The target was a UTRA domain-containing protein with this sequence: MSKILAYRDRIQMAGHTAELVTSSCDTVPSPPAAAEALGLPARSPVWQVTRIFSVDDVRAAYMRDYVPLKIGANEIDPSPMLGIDTDLFMFLDRVVLRPAAQVITDLEAVLASDQGADALRVPVGYPLARTLQTVFGHGDVPLVYGVALHRTDIVRIRITR

The starting design was a 63-residue minibinder: MAVVEIVSYGDELLPPGELLEGLAELPDPADRAAGERVLRRFQAALRRREPFAARIRQRPAPR

The predicted pose of the binder on its target:
């Protein structure tokens, strides 16, 4: 299906350049919110995938996704997510082999803390969108818990024109 | 926290970066109206530097 466009492709169709500025993948003890969302015992080891995207050299999104080490019998390697052309849903479909079937997103208006401000190169207190997203596969199996900060004044405005 | 359930006909689930623009473009008119209301309140909160939260659920339409 060619209708699922990577973030970069949508930005480039609008006449802009998207880049993955930072990407990393580490195993960490799960934060409480991620363990709860993923139905895991407290502090279970999980993959933490961190990505920062820019649009026209301006940092636009700071994302952290938490992925279980195993889903069913499958041991998960999230390293394909470190490419700009691989979005989360493509990763779930092709690597985890469990397509996303439902998504619950808490959308929040927040002011940038020190960490978010540093990651996005904005002043502390800058208004940002925060998303807390849980992705489910078939049978309501939680697959990924993502936390992200987005600048809404760069990409969204230009796309809606 | 307000909870909004949006049912997407057409079966595309929106990743976080696309959610904000997609809320105004949902195919079902009632979902689209609800999404537009969430988006306006969210944008107003950003401008006013006020807290805001809404829960958006995306799932296929029931059969």
């Amino acid at each position: 299906m060619s209708k699922i466009l990577a973030y970069r492709d949508r930005i480039q169709m609008a006449g802009h350049t998207a880049e993955l500025v930072t990407s990393s993948c580490d195993t960490v003890p799960s934060p409480p919110a991620a363990a709860e969302a993923l139905g895991l015992p407290a502090r279970s080891p999980v993959w933490q995938v961190t990505r920062i995207f820019s649009v026209d050299d301006v940092r636009a999104a700071y994302m952290r996704d938490y992925v279980p080490l195993k889903i069913g019998a499958n041991e998960i390697d999230p390293s394909p997510m470190l490419g700009i052309d691989t979005d989360l849903f493509m990763f779930l479909d092709r690597v985890v082999l469990r397509p996303a079937a439902q998504v619950i997103t808490d959308l929040e208006a927040v002011l940038a803390s020190d960490q978010g401000a540093d990651a996005l190169r904005v002043p502390v207190g800058y208004p940002l969108a925060r998303t807390l997203q849980t992705v489910f596969g078939h049978g309501d199996v939680p697959l990924v818990y993502g936390v992200a900060l987005h600048r809404t004044d760069i990409v969204r405005i230009r796309i809606t024109r | 926290m307000a909870v909004v359930e949006i049912v997407s006909y057409g079966d595309e689930l929106l990743p976080p970066g696309e959610l904000l623009e997609g809320l105004a473009e949902l195919p079902d008119p009632a979902d689209r109206a609800a999404g537009e209301r969430v988006l306006r309140r969210f944008q107003a909160a950003l401008r006013r530097r006020e807290p805001f939260a809404a829960r958006i659920r995306q799932r296929p339409a029931p059969r």

The site centred on the target strand from Q102 to A109. The binder's second strand paired with it, with F52, A54, I56 and Q58 making backbone hydrogen bonds to target A109, L107, T105 and V103, respectively. The binder's two helices lay against the target's sheet, the first also reaching target R10, while the loop ahead of them touched target F89. All structures and outcomes here came from computational prediction, and none was checked by experiment.

Each candidate was made from the best design so far, called the incumbent. Residues belong to the binder unless marked as the target's.

## Candidate 1: E18N

E18, in the first helix, lay against target R10 and formed a salt bridge with it. The binder with E18N was predicted to outbind the starting design and became the incumbent.

N18 stayed against target R10, now with a hydrogen bond. Elsewhere, R49 gained contact with target P127 and P16 lost contact with target T131. A neutral polar partner apparently sufficed for the arginine, though the contacts did not show why it should be preferred.

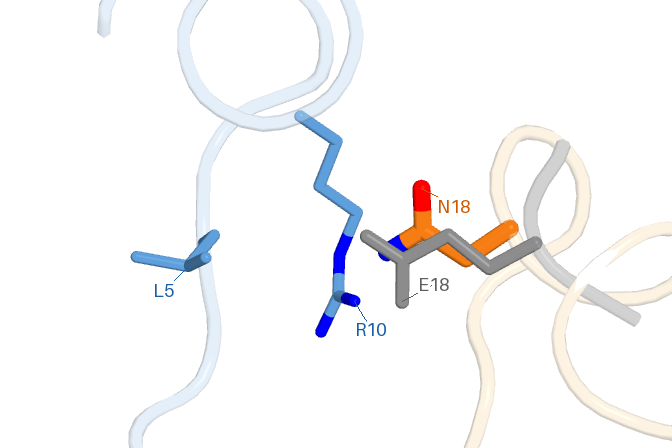
E18N with target L5 and R10, showing the old side chain in gray, the new one in orange and target residues in blue. Dashes in these pictures mark polar contacts in a single prediction; the text goes by what most predictions agree on, which may be fewer bonds.

## Candidate 2: F52R and A54R

F52 and A54 paired through their backbones with target A109 and L107. F52R with A54R gave a far worse predicted binder, and the incumbent stayed.

The variant could not be placed reliably on the target. Arginine can make the same backbone bonds, so the likelier problem was bringing long, charged side chains to a nonpolar stretch. Either change could have been responsible.

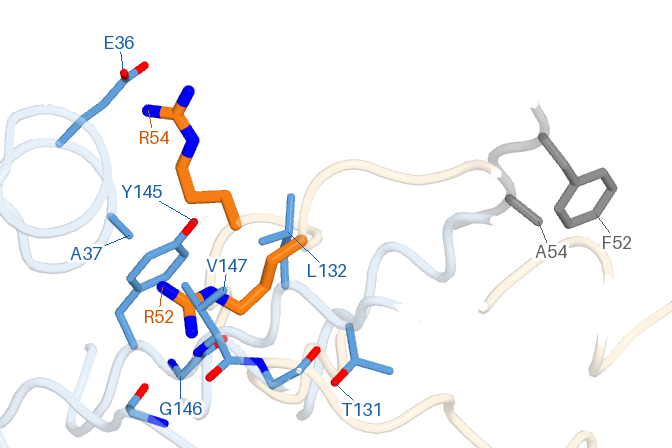
F52R and A54R laid onto the earlier design's pose, with target residues including T131, L132 and Y145 to A148.

## Candidate 3: G17L, L39I and R49L

G17, in the first helix, grazed target Y7, M63 and H150, and L39, in the second, rested on target I157 and I159. The loop residue R49 lay against target L111 and P127 and hydrogen-bonded to the backbone of target G125. The model's output for G17L, L39I and R49L was severely impaired binding, so none was kept.

No dependable pose emerged. Leucine at 49 could not supply the side-chain hydrogen bond, but crowding at 17 or a beta-branched residue in the helix at 39 might also have hurt.

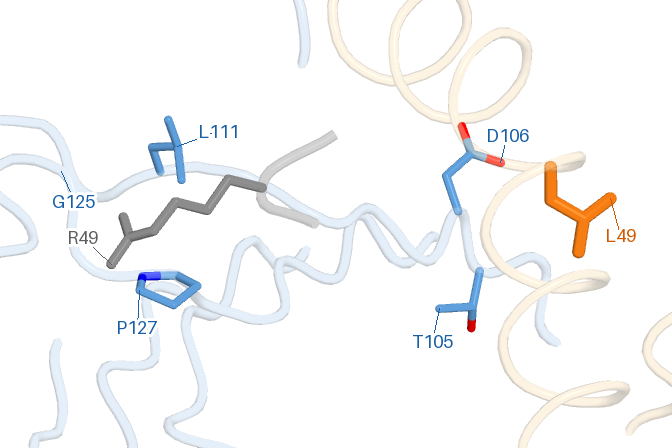
R49L laid onto the earlier design's pose, with target residues including L111, G125 and P127.

## Candidate 4: F42N and R59L

F42, in the second helix, covered target L107, E108, A109, A129 and T152, while R59, in the second strand, touched target Q102. As for F42N with R59L, the binder ended up binding far worse in the prediction and was set aside.

Its position on the target was uncertain. A polar amide was probably a poor substitute for phenylalanine over this largely hydrophobic patch, although a cost from R59L could not be excluded.

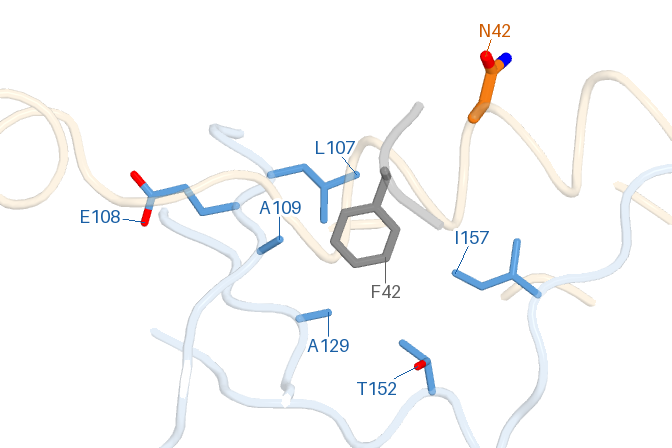
F42N laid onto the earlier design's pose, with target L107, E108, A109, A129, T152 and I157.

## Candidate 5: L13F, R49K and Q58L

The loop residue L13 nestled against target F89, A100, A101 and V103. R49 contacted target L111, G125 and P127, and Q58 paired with target V103. When L13F, R49K and Q58L were made in this binder, predicted binding went down, and the incumbent remained.

F13 kept the leucine's contacts and added target Q102, L58 kept the backbone bond, and I56 gained contact with target L107. K49 still touched target L111 and P127 but lost the bond to target G125, perhaps because lysine has less reach. That loss was a plausible cause, though it was not isolated.

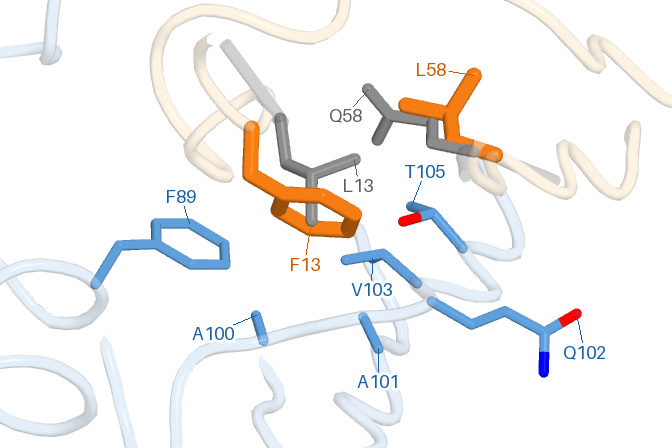
L13F and Q58L with target F89, A100 to V103 and T105.

## Candidate 6: F42A and I56S

F42 sat over the patch around target L107, A109 and A129, and I56 paired with the backbone of target T105. With F42A and I56S, computed binding deteriorated sharply relative to the incumbent, and both were dropped.

The model settled on no trustworthy pose. Both changes removed nonpolar bulk, which may have left the helix and strand too little surface to bury.

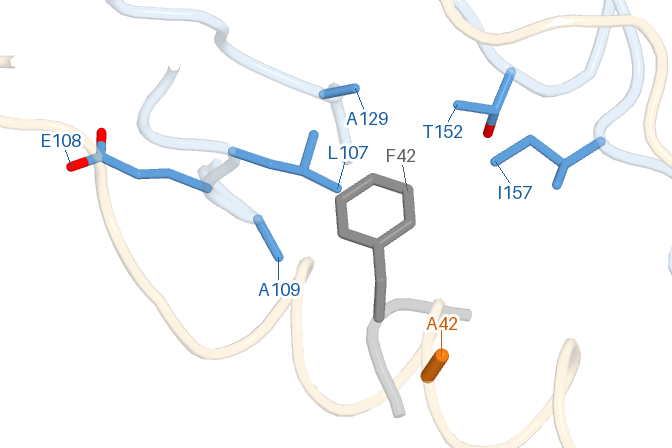
F42A laid onto the earlier design's pose, with target residues including L107, A109 and A129.

## Candidate 7: P16Y and R49N

P16, at the start of the first helix, touched target Q133, while R49 reached target L111, G125 and P127. The binder with P16Y and R49N was predicted to underperform the incumbent by a wide margin and was not kept.

Y16 contacted target L88 instead, N49 retained only target L111, and R57 gained packing against target Q102. Asparagine was probably too short to reach target G125, and the bulky tyrosine may have added its own penalty.

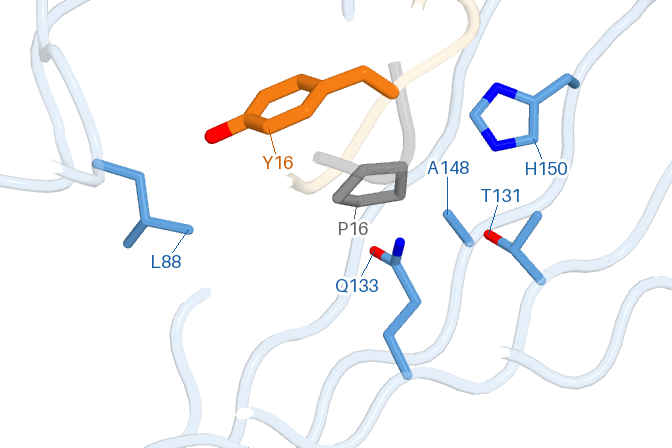
P16Y with target L88, T131, Q133, A148 and H150.

## Candidate 8: E36D, R40E and R49Q

In the second helix, E36 leaned on target I159 and R40 only brushed it. R49 still contacted target L111, G125 and P127. E36D, R40E and R49Q gave a far worse predicted binder, leaving the incumbent in place.

The pose was too uncertain for contacts to be read. Losing the arginine at 49 was again a suspect, but so were the charge reversal at 40 and aspartate's poor fit in helices.

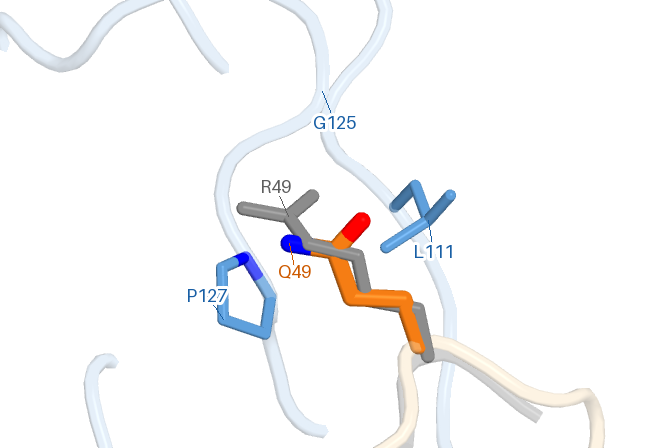
R49Q with target L111, G125 and P127.

## Candidate 9: E36R

This change reversed the charge of E36, which lay against target I159. The model's output for E36R was essentially unaltered binding, so the incumbent was retained.

R36 also lay against target I159. The contact probably used the aliphatic stem that glutamate and arginine share, making the charge at the tip unimportant.

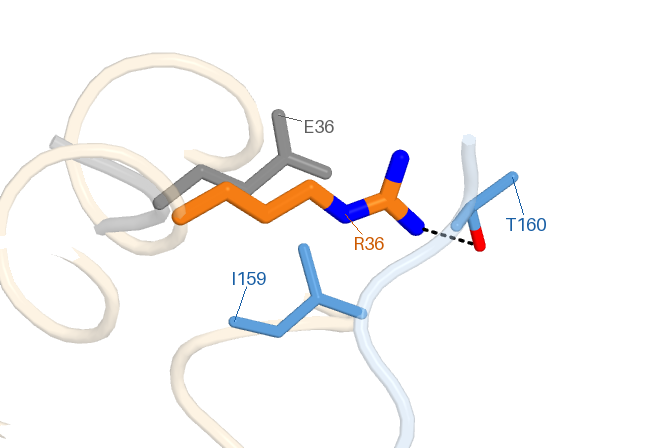
E36R with target I159 and T160.

## Candidate 10: R49K and A54G

R49 bonded to target G125 and lay against target L111 and P127, and A54 paired with target L107. As for R49K with A54G, the binder ended up with far weaker predicted binding and was discarded.

The pose shifted. G54 kept its backbone bond, but K49 only skimmed target L111 and P127. L13 lost target A100, A101 and V103, while R57 gained packing against target Q102. The drop exceeded that of candidate 5, which also carried R49K, suggesting that flexible glycine loosened the strand, although the other changes differed too.

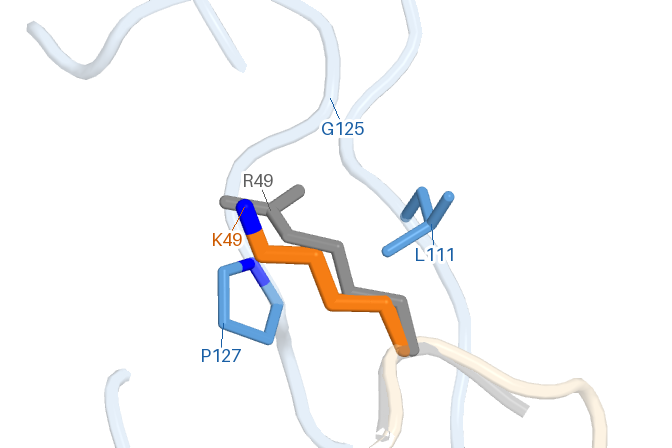
R49K with target L111, G125 and P127.

## Candidate 11: P16S, E36R and F42L

P16 touched target Q133, E36 touched target I159, and F42 covered the patch around target L107. When P16S, E36R and F42L were made in this binder, predicted binding went up, and all three passed into the new incumbent.

S16 touched target T131 and hydrogen-bonded through its backbone to target Q133. L42 kept target L107, A109 and A129, while R36 had no consistent contact. N18 also gained a bond to the backbone of target L5, and I56 met target L107.

Replacing proline frees a backbone NH, which may have allowed the new bond at 16, and leucine preserved nonpolar cover at 42. E36R had been neutral alone, so the other two changes were the likelier contributors, but their effects could not be separated.

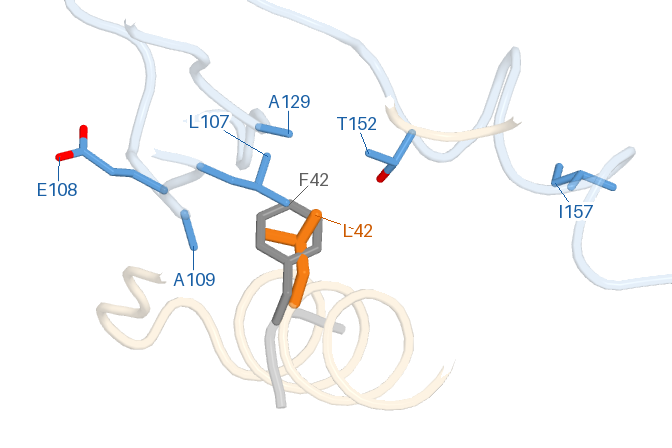
F42L with target L107, E108, A109, A129, T152 and I157.

## Candidate 12: E25Q and L42S

E25 sat in a loop without lasting target contact, whereas L42 covered target L107, A109 and A129. With E25Q and L42S, modelled binding deteriorated greatly relative to the incumbent, and neither was kept.

No reliable pose was found. L42S was the likelier cause, fitting a pattern in which phenylalanine and leucine served at 42, while every candidate with a small or polar residue there fared badly.

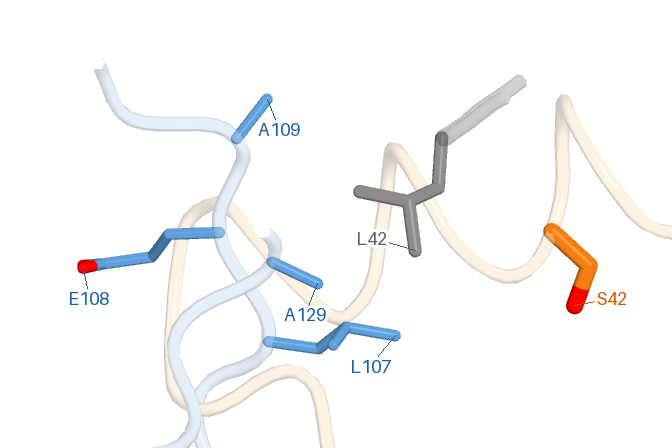
L42S laid onto the earlier design's pose, with target L107, E108, A109 and A129.

## Candidate 13: P15S and A54V

P15, just before the first helix, touched target F89, and A54 met target L107 through the backbone. The binder with P15S and A54V was predicted to outbind the incumbent and replaced it.

S15 kept target F89 and added a hydrogen bond to target D87. V54 kept its backbone bond and now packed against target L107, as Q58 did against target V103. Either change could have helped, since a hydroxyl complements aspartate and valine favors strands. Valine also offered a compact nonpolar side chain, unlike the arginine and glycine tried at 54.

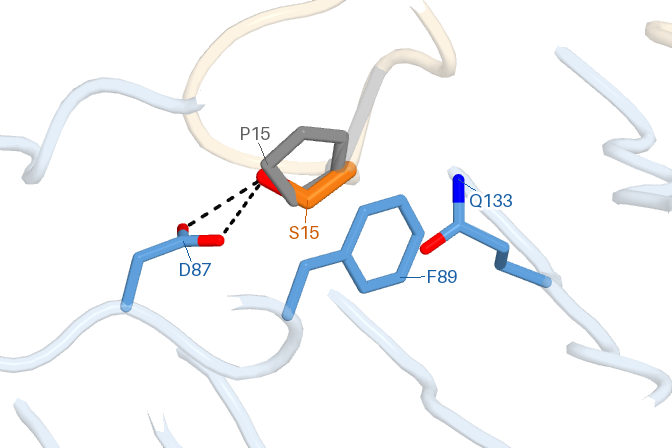
P15S with target D87, F89 and Q133.

## Candidate 14: E12D, Q43E and A53L

All three old residues made only glancing contacts: loop E12 with target K3, helical Q43 with target I157 and I159, and strand A53 with target L107 and E108. E12D, Q43E and A53L gave no appreciable change in predicted binding and were not carried forward.

D12 grazed target M1 and S2, E43 grazed target I159, and L53 rested on target E108. N18 gained a bond to target D87 and F52 met target L107, but M1, R36 and V54 lost packing against target D106, I159 and L107, respectively. Gains and losses may have cancelled.

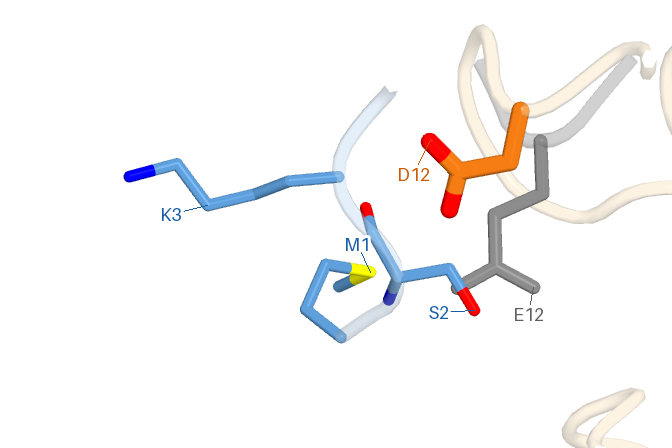
E12D with target M1, S2 and K3.

## Candidate 15: E21F

E21, in the first helix, lay against target R10. The model's output for E21F was about the same binding as before, and the incumbent stayed.

F21 touched target R10, I11 and V155, and N18 gained a bond to target D87. The broader contact brought no clear benefit, possibly because it was offset by losing a negative charge near the target's arginine.

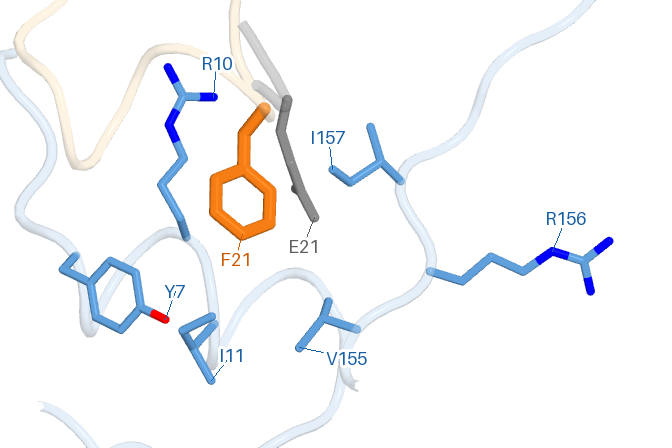
E21F with target residues including R10, I11 and V155.

## Candidate 16: V3I and P27A

Neither V3, in the first strand, nor P27, in the loop between the helices, touched the target consistently. As for V3I with P27A, the binder ended up binding better in the prediction and became the incumbent.

Neither new residue made a lasting target contact, and R49 lost its packing against target P127. The contacts did not explain the gain, which might have come from the binder's own fold.

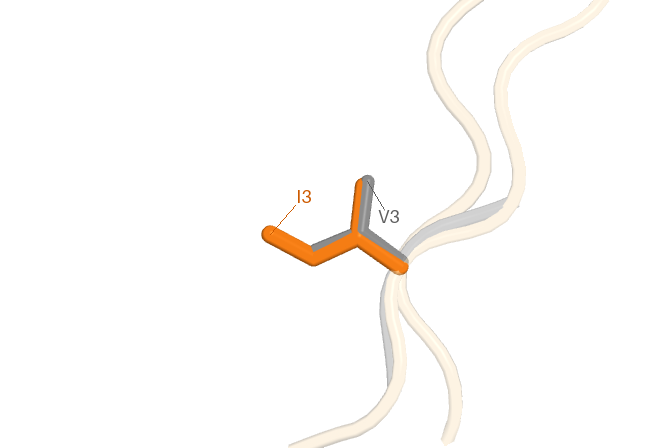
V3I, with no target residue close enough to be drawn.

## The final design and what the target wants

Candidate 16 was the best overall. It carried V3I, P15S, P16S, E18N, P27A, E36R, F42L and A54V, had a confidently modelled interface, and was predicted to bind far better than the start.

Its sequence was: MAIVEIVSYGDELLSSGNLLEGLAELADPADRAAGRRVLRRLQAALRRREPFAVRIRQRPAPR

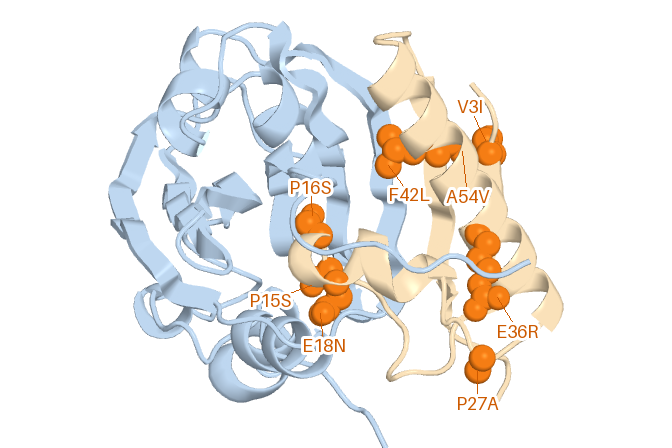
The whole final complex, with the target pale blue, the binder pale orange and side chains that differ from the start as orange spheres.

The predictions favored a binder strand paired through positions 52, 54, 56 and 58 with the target strand from V103 to A109, backed by hydrophobic side chains. L19, L20, L42, V54 and I56 gathered around target L107, with L13 against target F89 and V103, L39 against target I157 and I159, and L46 against target A109 and P127. Position 42 appeared to need a sizeable nonpolar residue, and valine suited 54.

Around that core, the predictions favored arginine at 49, reaching the backbone of target G125, and small polar residues at 15, 16 and 18, hydrogen-bonding to target D87, Q133 and R10, respectively. Position 21 tolerated glutamate or phenylalanine, and 36 glutamate or arginine.

They disfavored designs with a small or polar residue at 42, arginines at 52 and 54, glycine at 54, or any tested replacement of R49. Each of these changes came with others, so these cautions remain inferences.